# Fitting a minibinder to 3-isopropylmalate dehydratase

How does a small protein cover a surface that is greasy in one place and polar right beside it? This site on 3-isopropylmalate dehydratase, from Pseudomonadota, mixes aromatic rings and prolines with charged side chains and exposed backbone. Burying the nonpolar parts is generally favorable, but polar groups that lose their water need new partners.

Here is the target: MLTPYHGRCWKLPDGVSSDQLIAPPHVFNFEPDYLRQHLLAEVSPDLARSAKPGDIIVAGAHFAHGSVHSHPFIAMKAMGLGLICRSLSRGPYRLTVFMGVPVLTIDDETYCAIRDADELAVDFATGEIRTTDKTFKAEPLPPFLMEIIEAGGGFEYAKQQSARSSSHAGSG

And here is our 82-residue starting binder: MIVYAEPYGAEIEVDEIKKVSDNILRIRGKMKLTDESAKALFKPPGEVEVRFEDGTLLKAVDLDFEVKPKNRLDVKIYVLVN

A model of the two together, with the target as the first chain:
């Protein structure tokens, strides 16, 4: 079961592109420790240095649009970040889940109420988002996708499904 | 109009169908993100078929979606017409 995230908010505007998340010169390298050093280097230069596990990226609409790269989500996973955003298209959404980054989509009221650097508590399993003053509710991922996140991502989920199928058939 | 993304029976509320070439229709619609739609939409487009009210089944060649609040999806699916 995924435990609630509690950390600092890193707020981003609408339309942050994949290239703004990880600049093109860095997409030759897939190592998590390398990629985390370059996440949002131009848009939020303090993030790579200061973010801690449990921190939340709070993004606007059309997050990670443009080139479909796994690199930003590898970095987010390595840093222990959660994601809440106003919208996310197919490529980025599938990669967020597949890389094991927990995600919720939030309405405009919730987005506008959260200020950069606020302390946030987000329970991705229930959809509860708690600021200092208010609690908001987003709809959590459907069970199928939540299982993938809880396993640590799509690759780990597939490994567990193979082991479970073999064990289930053998032991009943 | 309601159509279904098969094989999981994921319901699509159609907003618009437009012929975009001699043999391709573009379907714009709305879906909810559920276990059924997630299983359908996270697969490669070619593994999805769209079932119409008259039983016609058209193969998807491309699909995209935007996930919005309350797990609502705006979807765009391109299907082949023989």
């Amino acid at each position: 079961m995924l435990t609630p995230y509690h950390g600092r908010c890193w707020k981003l505007p609408d339309g942050v592109s994949s290239d703004q998340l990880i600049a093109p010169p860095h997409v030759f390298n897939f190592e998590p420790d390398y990629l985390r050093q370059h996440l949002l280097a131009e848009v939020s230069p303090d993030l790579a240095r200061s973010a801690k596990p449990g921190d939340i990226i709070v993004a606007g609409a059309h997050f990670a649009h443009g080139s479909v790269h796994s690199h930003p989500f590898i970095a987010m996973k390595a840093m222990g970040l959660g994601l809440i955003c106003r919208s996310l298209s197919r490529g980025p959404y599938r990669l967020t889940v597949f890389m094991g980054v927990p995600v919720l989509t939030i309405d405009d009221e919730t987005y506008c109420a959260i200020r950069d650097a606020d302390e946030l508590a987000v329970d991705f399993a229930t959809g509860e988002i708690r600021t200092t003053d208010k609690t908001f509710k987003a709809e959590p991922l459907p069970p199928f996708l939540m299982e993938i996140i809880e396993a640590g991502g799509g690759f780990e989920y597939a490994k567990q499904q193979s082991a479970r199928s073999s064990s289930h058939a053998g032991s009943g | 109009m309601i159509v279904y993304a098969e094989p999981y029976g994921a319901e699509i509320e159609v907003d618009e169908i437009k012929k975009v070439s001699d043999n391709i229709l573009r379907i714009r619609g709305k879906m909810k993100l559920t276990d059924e739609s997630a299983k359908a939409l996270f697969k490669p487009p070619g593994e999805v078929e769209v079932r119409f009210e008259d039983g016609t089944l058209l193969k998807a060649v491309d699909l995209d979606f935007e996930v919005k609040p309350k797990n609502r999806l705006d979807v765009k699916i391109y299907v082949l017409v023989n």

All the structures and binding effects that follow are inferred by computation, not observed in experiments.

The binder meets the site mainly with a helix and a strand. From helix 1, Asp35, Ala38, Lys39 and Phe42 reach a target patch that includes Tyr93, Arg94, Phe144 and Leu145. In strand 6, Phe65, Val67 and Lys68 make backbone hydrogen bonds to the target's Arg90, Leu88 and Thr105, respectively.

Each round mutates the best design so far, and only improvements carry forward. Mutations are always in the binder; His62 and all residues numbered above 82 belong to the target.

## The helix face and the strand edge

Round 1 changes Ala38 to Val in the helix and Glu66 to Tyr in the strand, and is predicted to destabilize the complex. Valine keeps contact with Leu145 and adds Phe144. Tyrosine rests against the target's His62 and Ser89 but loses glutamate's hydrogen bonds. Either mutation could be responsible.

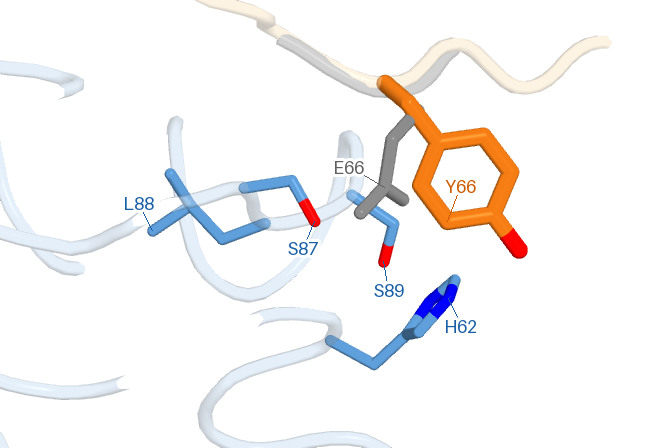
Glu66 to Tyr, with the old side chain in gray, the new one in orange, and target His62, Ser87, Leu88 and Ser89 in blue. Dashes in these pictures mark polar contacts in a single prediction; the description keeps to bonds found in a majority of the models.

Round 2 brings Lys39 to Arg, Phe42 to Met, Lys43 to Leu and Glu49 to Ser. Together they are expected to enhance affinity, so all four stay. Arg39 still lies against Phe144, while the flexible Met42 keeps Arg94 and Leu145 but releases Tyr93. In the following loop, Leu43 retains the backbone bond to Arg90, and Pro45 now meets that arginine. Position 49 is off the interface. Lys32 loses its salt bridge to Glu139 and Leu63 leaves Arg90, so the contacts offer no simple explanation.

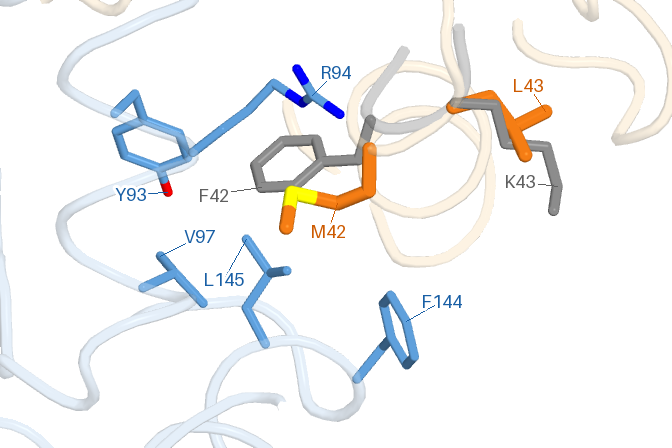
Phe42 to Met and Lys43 to Leu, with target Tyr93, Arg94, Val97, Phe144 and Leu145.

In round 3, Arg39 to Met and Glu66 to Ser are expected to reduce affinity. Methionine preserves the Phe144 contact, but the short serine only grazes the target's Ser87 to Ser89 loop, giving up the hydrogen bonds to His62 and Ser87 with little apparent compensation. Met42 also slips off Leu145.

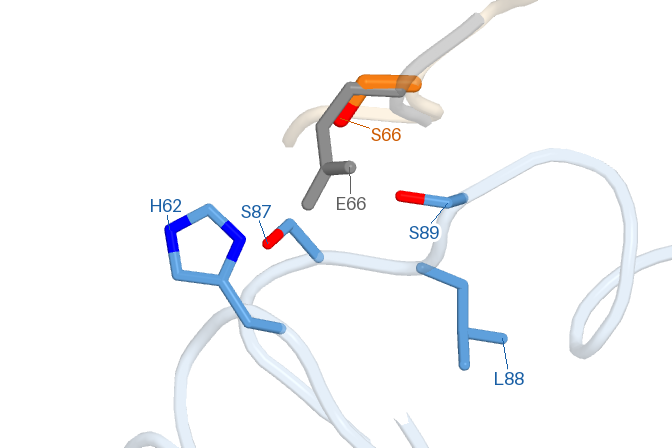
Glu66 to Ser beside target His62 and Ser87 through Ser89.

Round 4 combines Arg26 to Glu, Pro45 to Val, Glu66 to Ile and Val67 to Pro, and is expected to hurt. Proline has no backbone NH to donate, and the main-chain pairing of position 67 with Leu88 disappears, as does that of Phe65 with Arg90. A disrupted strand edge is a plausible cause, although Val45 and Ile66 also make lighter contact than their predecessors. Position 26 stays clear of the target.

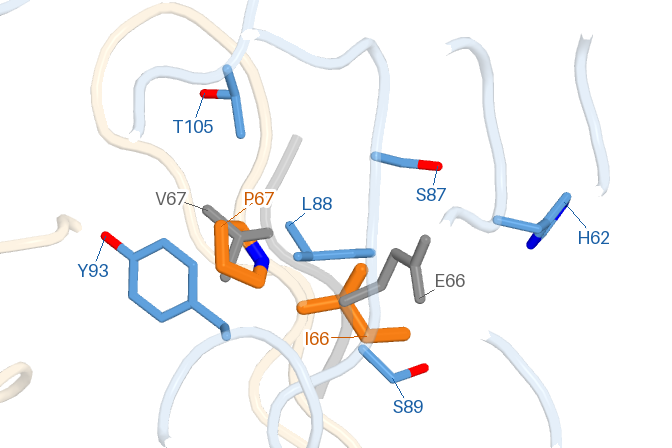
Val67 to Pro and Glu66 to Ile, with target His62, Leu88, Tyr93 and Thr105.

Round 5 takes Ala38 to Arg and Pro44 to Gly. The pair is predicted to destabilize the complex severely, and no reliable binding arrangement emerges. Alanine sits against Leu145, where a long, charged side chain probably fits poorly. Glycine may also loosen a loop that previously skimmed Arg90 and Arg94.

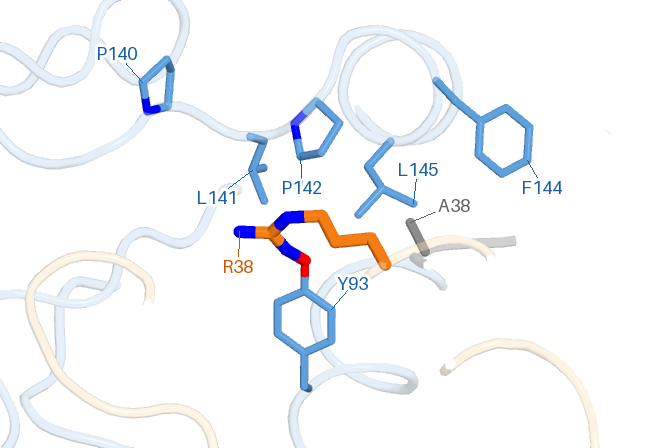
Ala38 to Arg among target Tyr93, Pro142, Phe144 and Leu145.

Round 6 tries Asp35 to Val, Leu43 to Gln, Pro45 to Asp and Glu66 to Asn, a set expected to reduce affinity sharply. Valine cannot reproduce aspartate's hydrogen bond to the Phe144 backbone, and Asn66 loses the bonds to His62 and Ser87. Gln43 keeps its backbone bond to Arg90, and Asp45 gains a salt bridge with that arginine, but one attractive charge pair does not rescue the set.

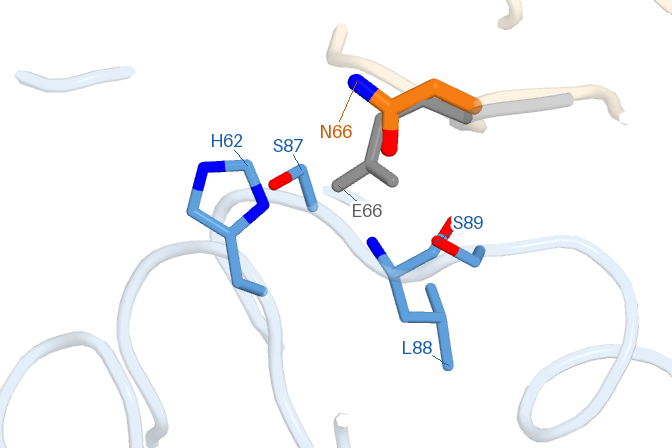
Glu66 to Asn near target His62 and Ser87 through Ser89.

For round 7, the mutations are Lys19 to Arg, Arg39 to Lys and Leu43 to Lys, and they are expected to hurt. Position 19 makes no lasting contact, Lys39 still meets Phe144, and Lys43 keeps the backbone bond to Arg90. The contacts leave this unexplained, though a positive charge near the target's arginines may be unwelcome.

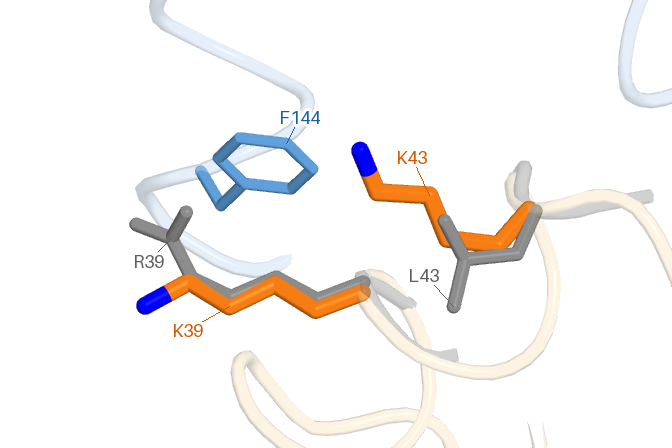
Leu43 to Lys and Arg39 to Lys, with target Phe144.

## The strands along the target's loops

Round 8 changes Ala38 to Arg, Val67 to Met and Asn71 to His, and is predicted to destabilize the complex greatly. Beforehand, Val67 fits against Tyr93 and Thr105, and Asn71, in strand 7, hydrogen-bonds to the Pro140 backbone. Afterward, the binder cannot be placed with confidence. Arg38 is again a suspect, but all three side chains have grown.

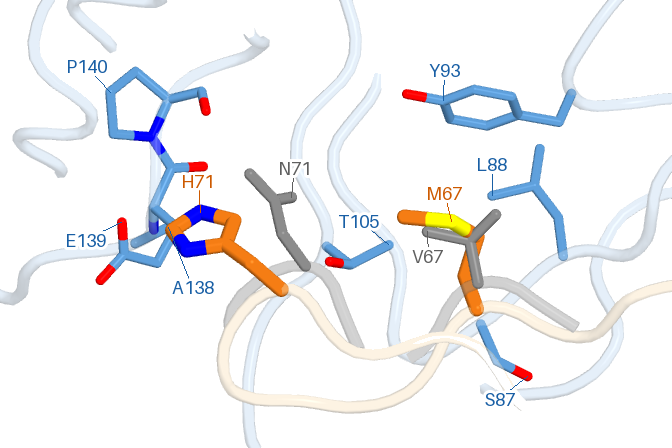
Val67 to Met and Asn71 to His, overlaid on the earlier design's pose, with target Tyr93, Thr105, Glu139 and Pro140.

In round 9, Glu66 to Asp and Asn71 to Asp are expected to reduce affinity. Asp66 keeps the charge but, one carbon shorter, no longer bonds to His62 or Ser87. Asp71 loses the hydrogen bond to Pro140 and places a negative charge beside the target's Glu139, which likely repels it.

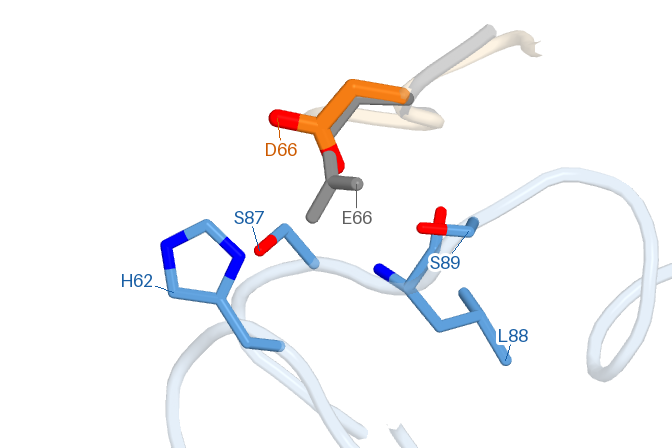
Glu66 to Asp facing target His62 and Ser87 through Ser89.

Round 10 pairs Glu16 to Ser with Glu66 to Ile. This is predicted to stabilize the complex and becomes the best design so far. The contacts do not tell us why: position 16 is off the interface, and isoleucine trades glutamate's hydrogen bonds for glancing contact. Perhaps isoleucine's preference for strands contributes, or the removal of negative charge. The same mutation appeared in round 4, a reminder that a combined result cannot judge each member.

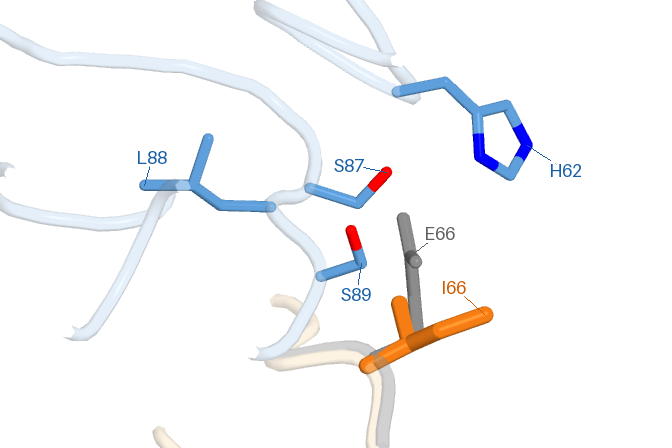
Glu66 to Ile alongside target His62 and Ser87 through Ser89.

## Around the target's Arg90 and Arg94

Round 11 introduces Leu41 to Val, Lys68 to Arg and Leu80 to Asn. Predicted affinity is essentially unchanged, and none is kept. Positions 41 and 68 bond to Arg94 and Thr105 through their backbones, and those bonds survive the new side chains. Position 80 does not engage the target, and a new contact between Ala38 and Pro142 brings no net gain.

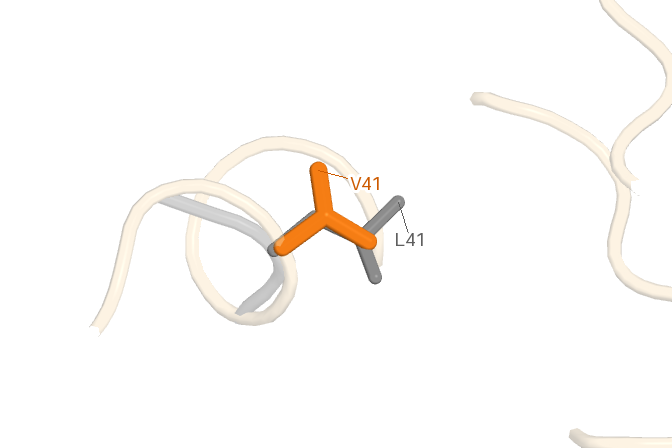
Leu41 to Val, with no target residue near enough to appear.

Round 12 makes Leu41 to Arg, Leu63 to Ile, Ile66 to Val and Lys70 to Met, and is expected to hurt badly. No dependable pose remains. Positions 63, 66 and 70 previously only brushed the target, while the backbone at 41 bonded to Arg94. Another arginine there could cause repulsion or crowding, but we cannot separate the four effects.

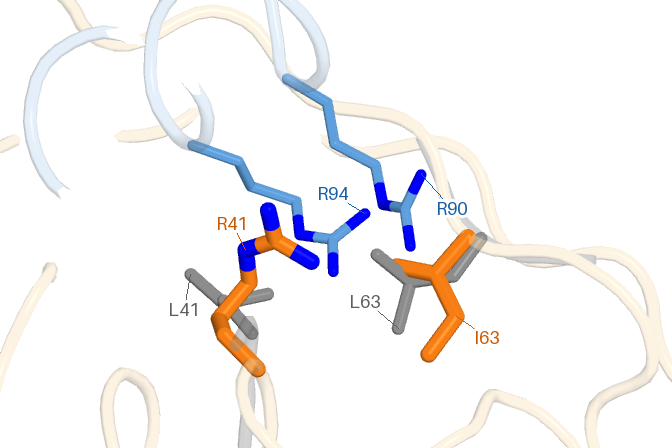
Leu41 to Arg and Leu63 to Ile, with target Arg90 and Arg94.

In round 13, Thr34 to Ala, Asp35 to Leu, Arg39 to Met and Phe65 to Pro are predicted to destabilize the complex strongly. The binder's placement is again uncertain, so we reason from the old contacts. Leucine cannot supply Asp35's hydrogen bond to Phe144, while proline removes the ring lying on Arg90 and Tyr93 and may break the backbone pairing. Helix and strand could be weakened together.

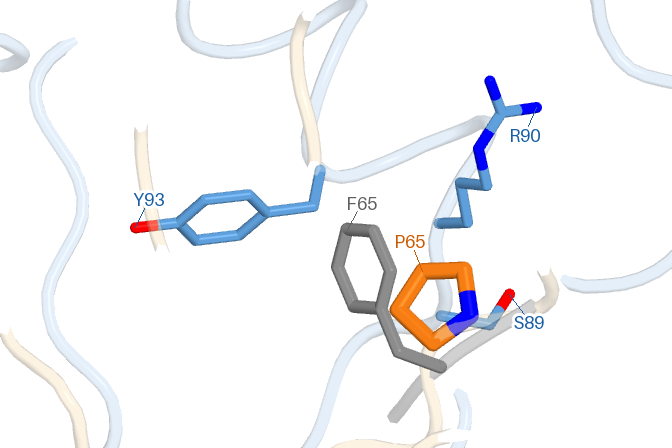
Phe65 to Pro, superimposed on the earlier design's pose, with target Ser89, Arg90 and Tyr93.

Round 14 takes Leu41 to Val and Pro45 to Val, which is expected to enhance affinity, and both carry forward. Val41 keeps its backbone bond and adds contact with Tyr93, while Val45 eases away from Arg90. Nearby, Ala38 reaches Pro142, Met42 reaches Val97, and the Leu43 backbone bonds to Arg94. Since Val41 came with no gain in round 11, the loop mutation may be helping the helix settle.

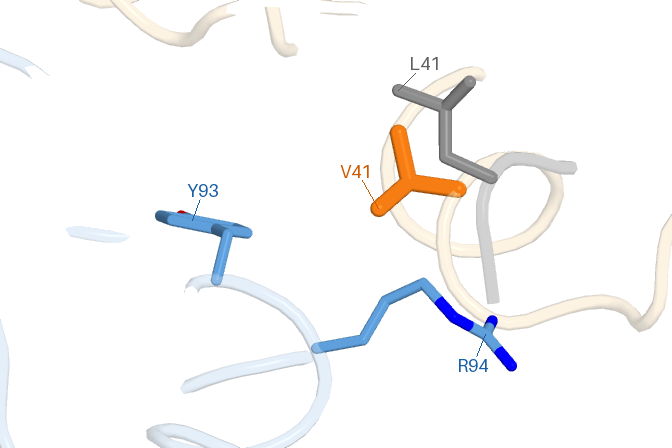
Leu41 to Val beside target Tyr93 and Arg94.

Round 15 changes Ser37 to Ala, Val41 to Ala and Ala60 to Val. The trio is expected to help and joins the best design so far. Positions 37 and 60 have no stable target contact, and Ala41 gives up Tyr93 while keeping its backbone bond to Arg94. The target's Arg90 loses its bond to Leu43, but regains Leu63 and hydrogen-bonds through its backbone to Asp64. Alanine favors helices, so a steadier helix may contribute.

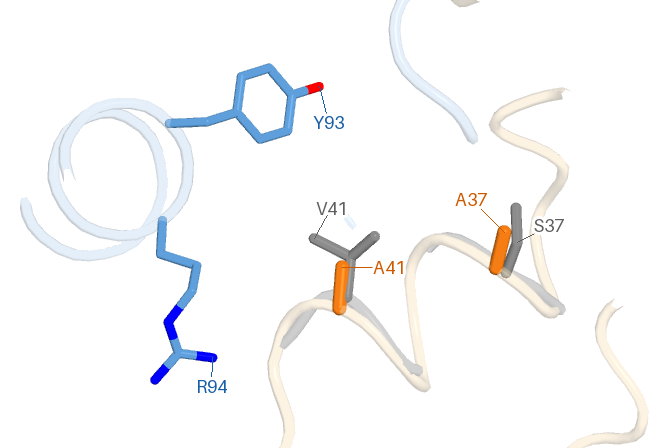
Val41 to Ala and Ser37 to Ala, with target Tyr93 and Arg94.

## The patch around the target's Phe144

In round 16, Thr34 to Tyr and Asp35 to Val are expected to reduce affinity. Tyrosine, like threonine, merely skims Pro142. Val35 loses both the contact with Pro143 and the hydrogen bond to the Phe144 backbone, making it the likelier cause, in line with rounds 6 and 13.

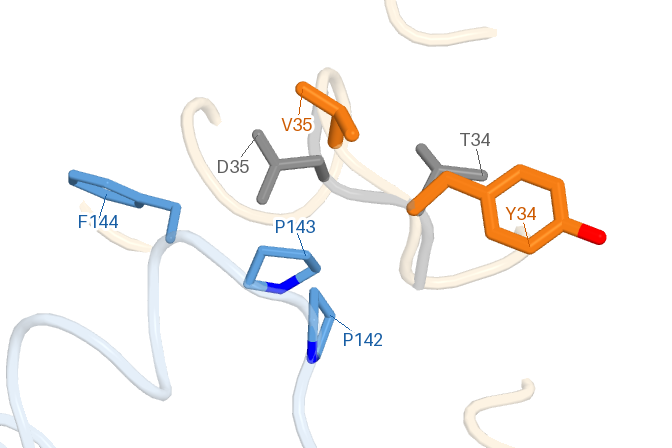
Asp35 to Val and Thr34 to Tyr near target Pro142, Pro143 and Phe144.

Round 17 restores starting residues with Arg39 to Lys, Met42 to Phe and Ile66 to Glu, and is predicted to destabilize the complex. Glu66 recovers its hydrogen bonds to His62 and Ser87, and Lys39 holds on to Phe144. But Phe42 lacks methionine's contact with that ring, Ala38 leaves Pro142, and Leu43 loses its bond to Arg94. The seating of the helix may outweigh the recovered bonds.

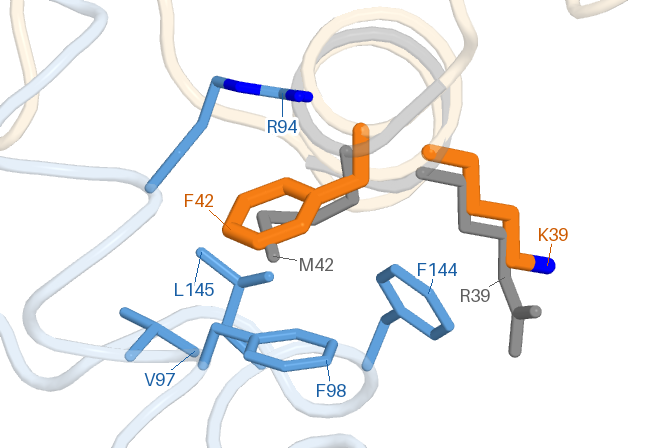
Met42 to Phe and Arg39 to Lys, with target Arg94, Val97, Phe144 and Leu145.

Round 18 combines Ala38 to Glu with Asn71 to Asp and is expected to reduce affinity greatly. Glu38 hydrogen-bonds to Tyr93 but brings a charge against nonpolar Pro142 and Leu145, while the binder's Leu33 and Asp35 lose packing contacts. Asp71 again sits beside the like-charged Glu139, without the Pro140 bond. Charge burial and repulsion probably both contribute.

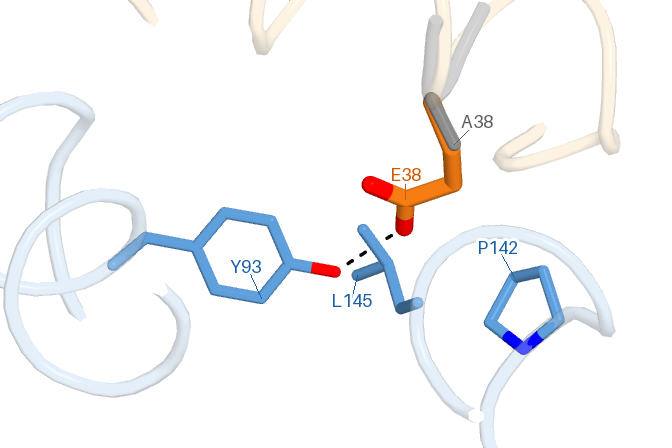
Ala38 to Glu against target Tyr93, Pro142 and Leu145.

## The interface as a whole

The overall best design comes from round 15. It has a confidently modelled interface and is predicted to form a far more stable complex than the starting binder.

Its sequence is: MIVYAEPYGAEIEVDSIKKVSDNILRIRGKMKLTDEAARAAMLPVGEVSVRFEDGTLLKVVDLDFIVKPKNRLDVKIYVLVN

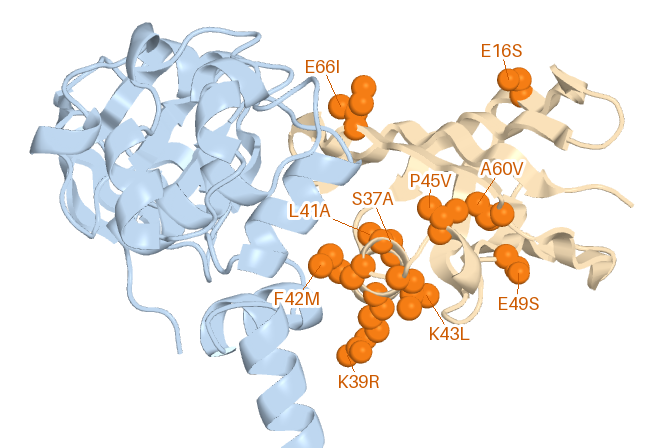
The final complex, with the target in pale blue, the binder in pale orange, and side chains that differ from the start as orange spheres.

So what does this target want? Every round changes several residues, so individual preferences remain inferences. On the binder's helix, the predictions favor Asp35 for bonding to the target's Phe144 backbone, a tiny Ala38 against Pro142 and Leu145, Arg39 along Phe144, and a flexible, nonpolar Met42 reaching Val97 and Leu145. Positions 41 and 43 hold Arg94 through their backbones and fare best as uncharged alanine and leucine.

Along the strands, the predictions favor an intact backbone edge, with aromatic Phe65 paired to Arg90, compact Val67 to Leu88, and position 68 bonded to Thr105. Isoleucine suits position 66 despite its light contact, and neutral Asn71 suits the space by Glu139 and Pro140. They argue against proline in that edge, bulk or charge at 38, a nonpolar residue at 35, and an acid at 71.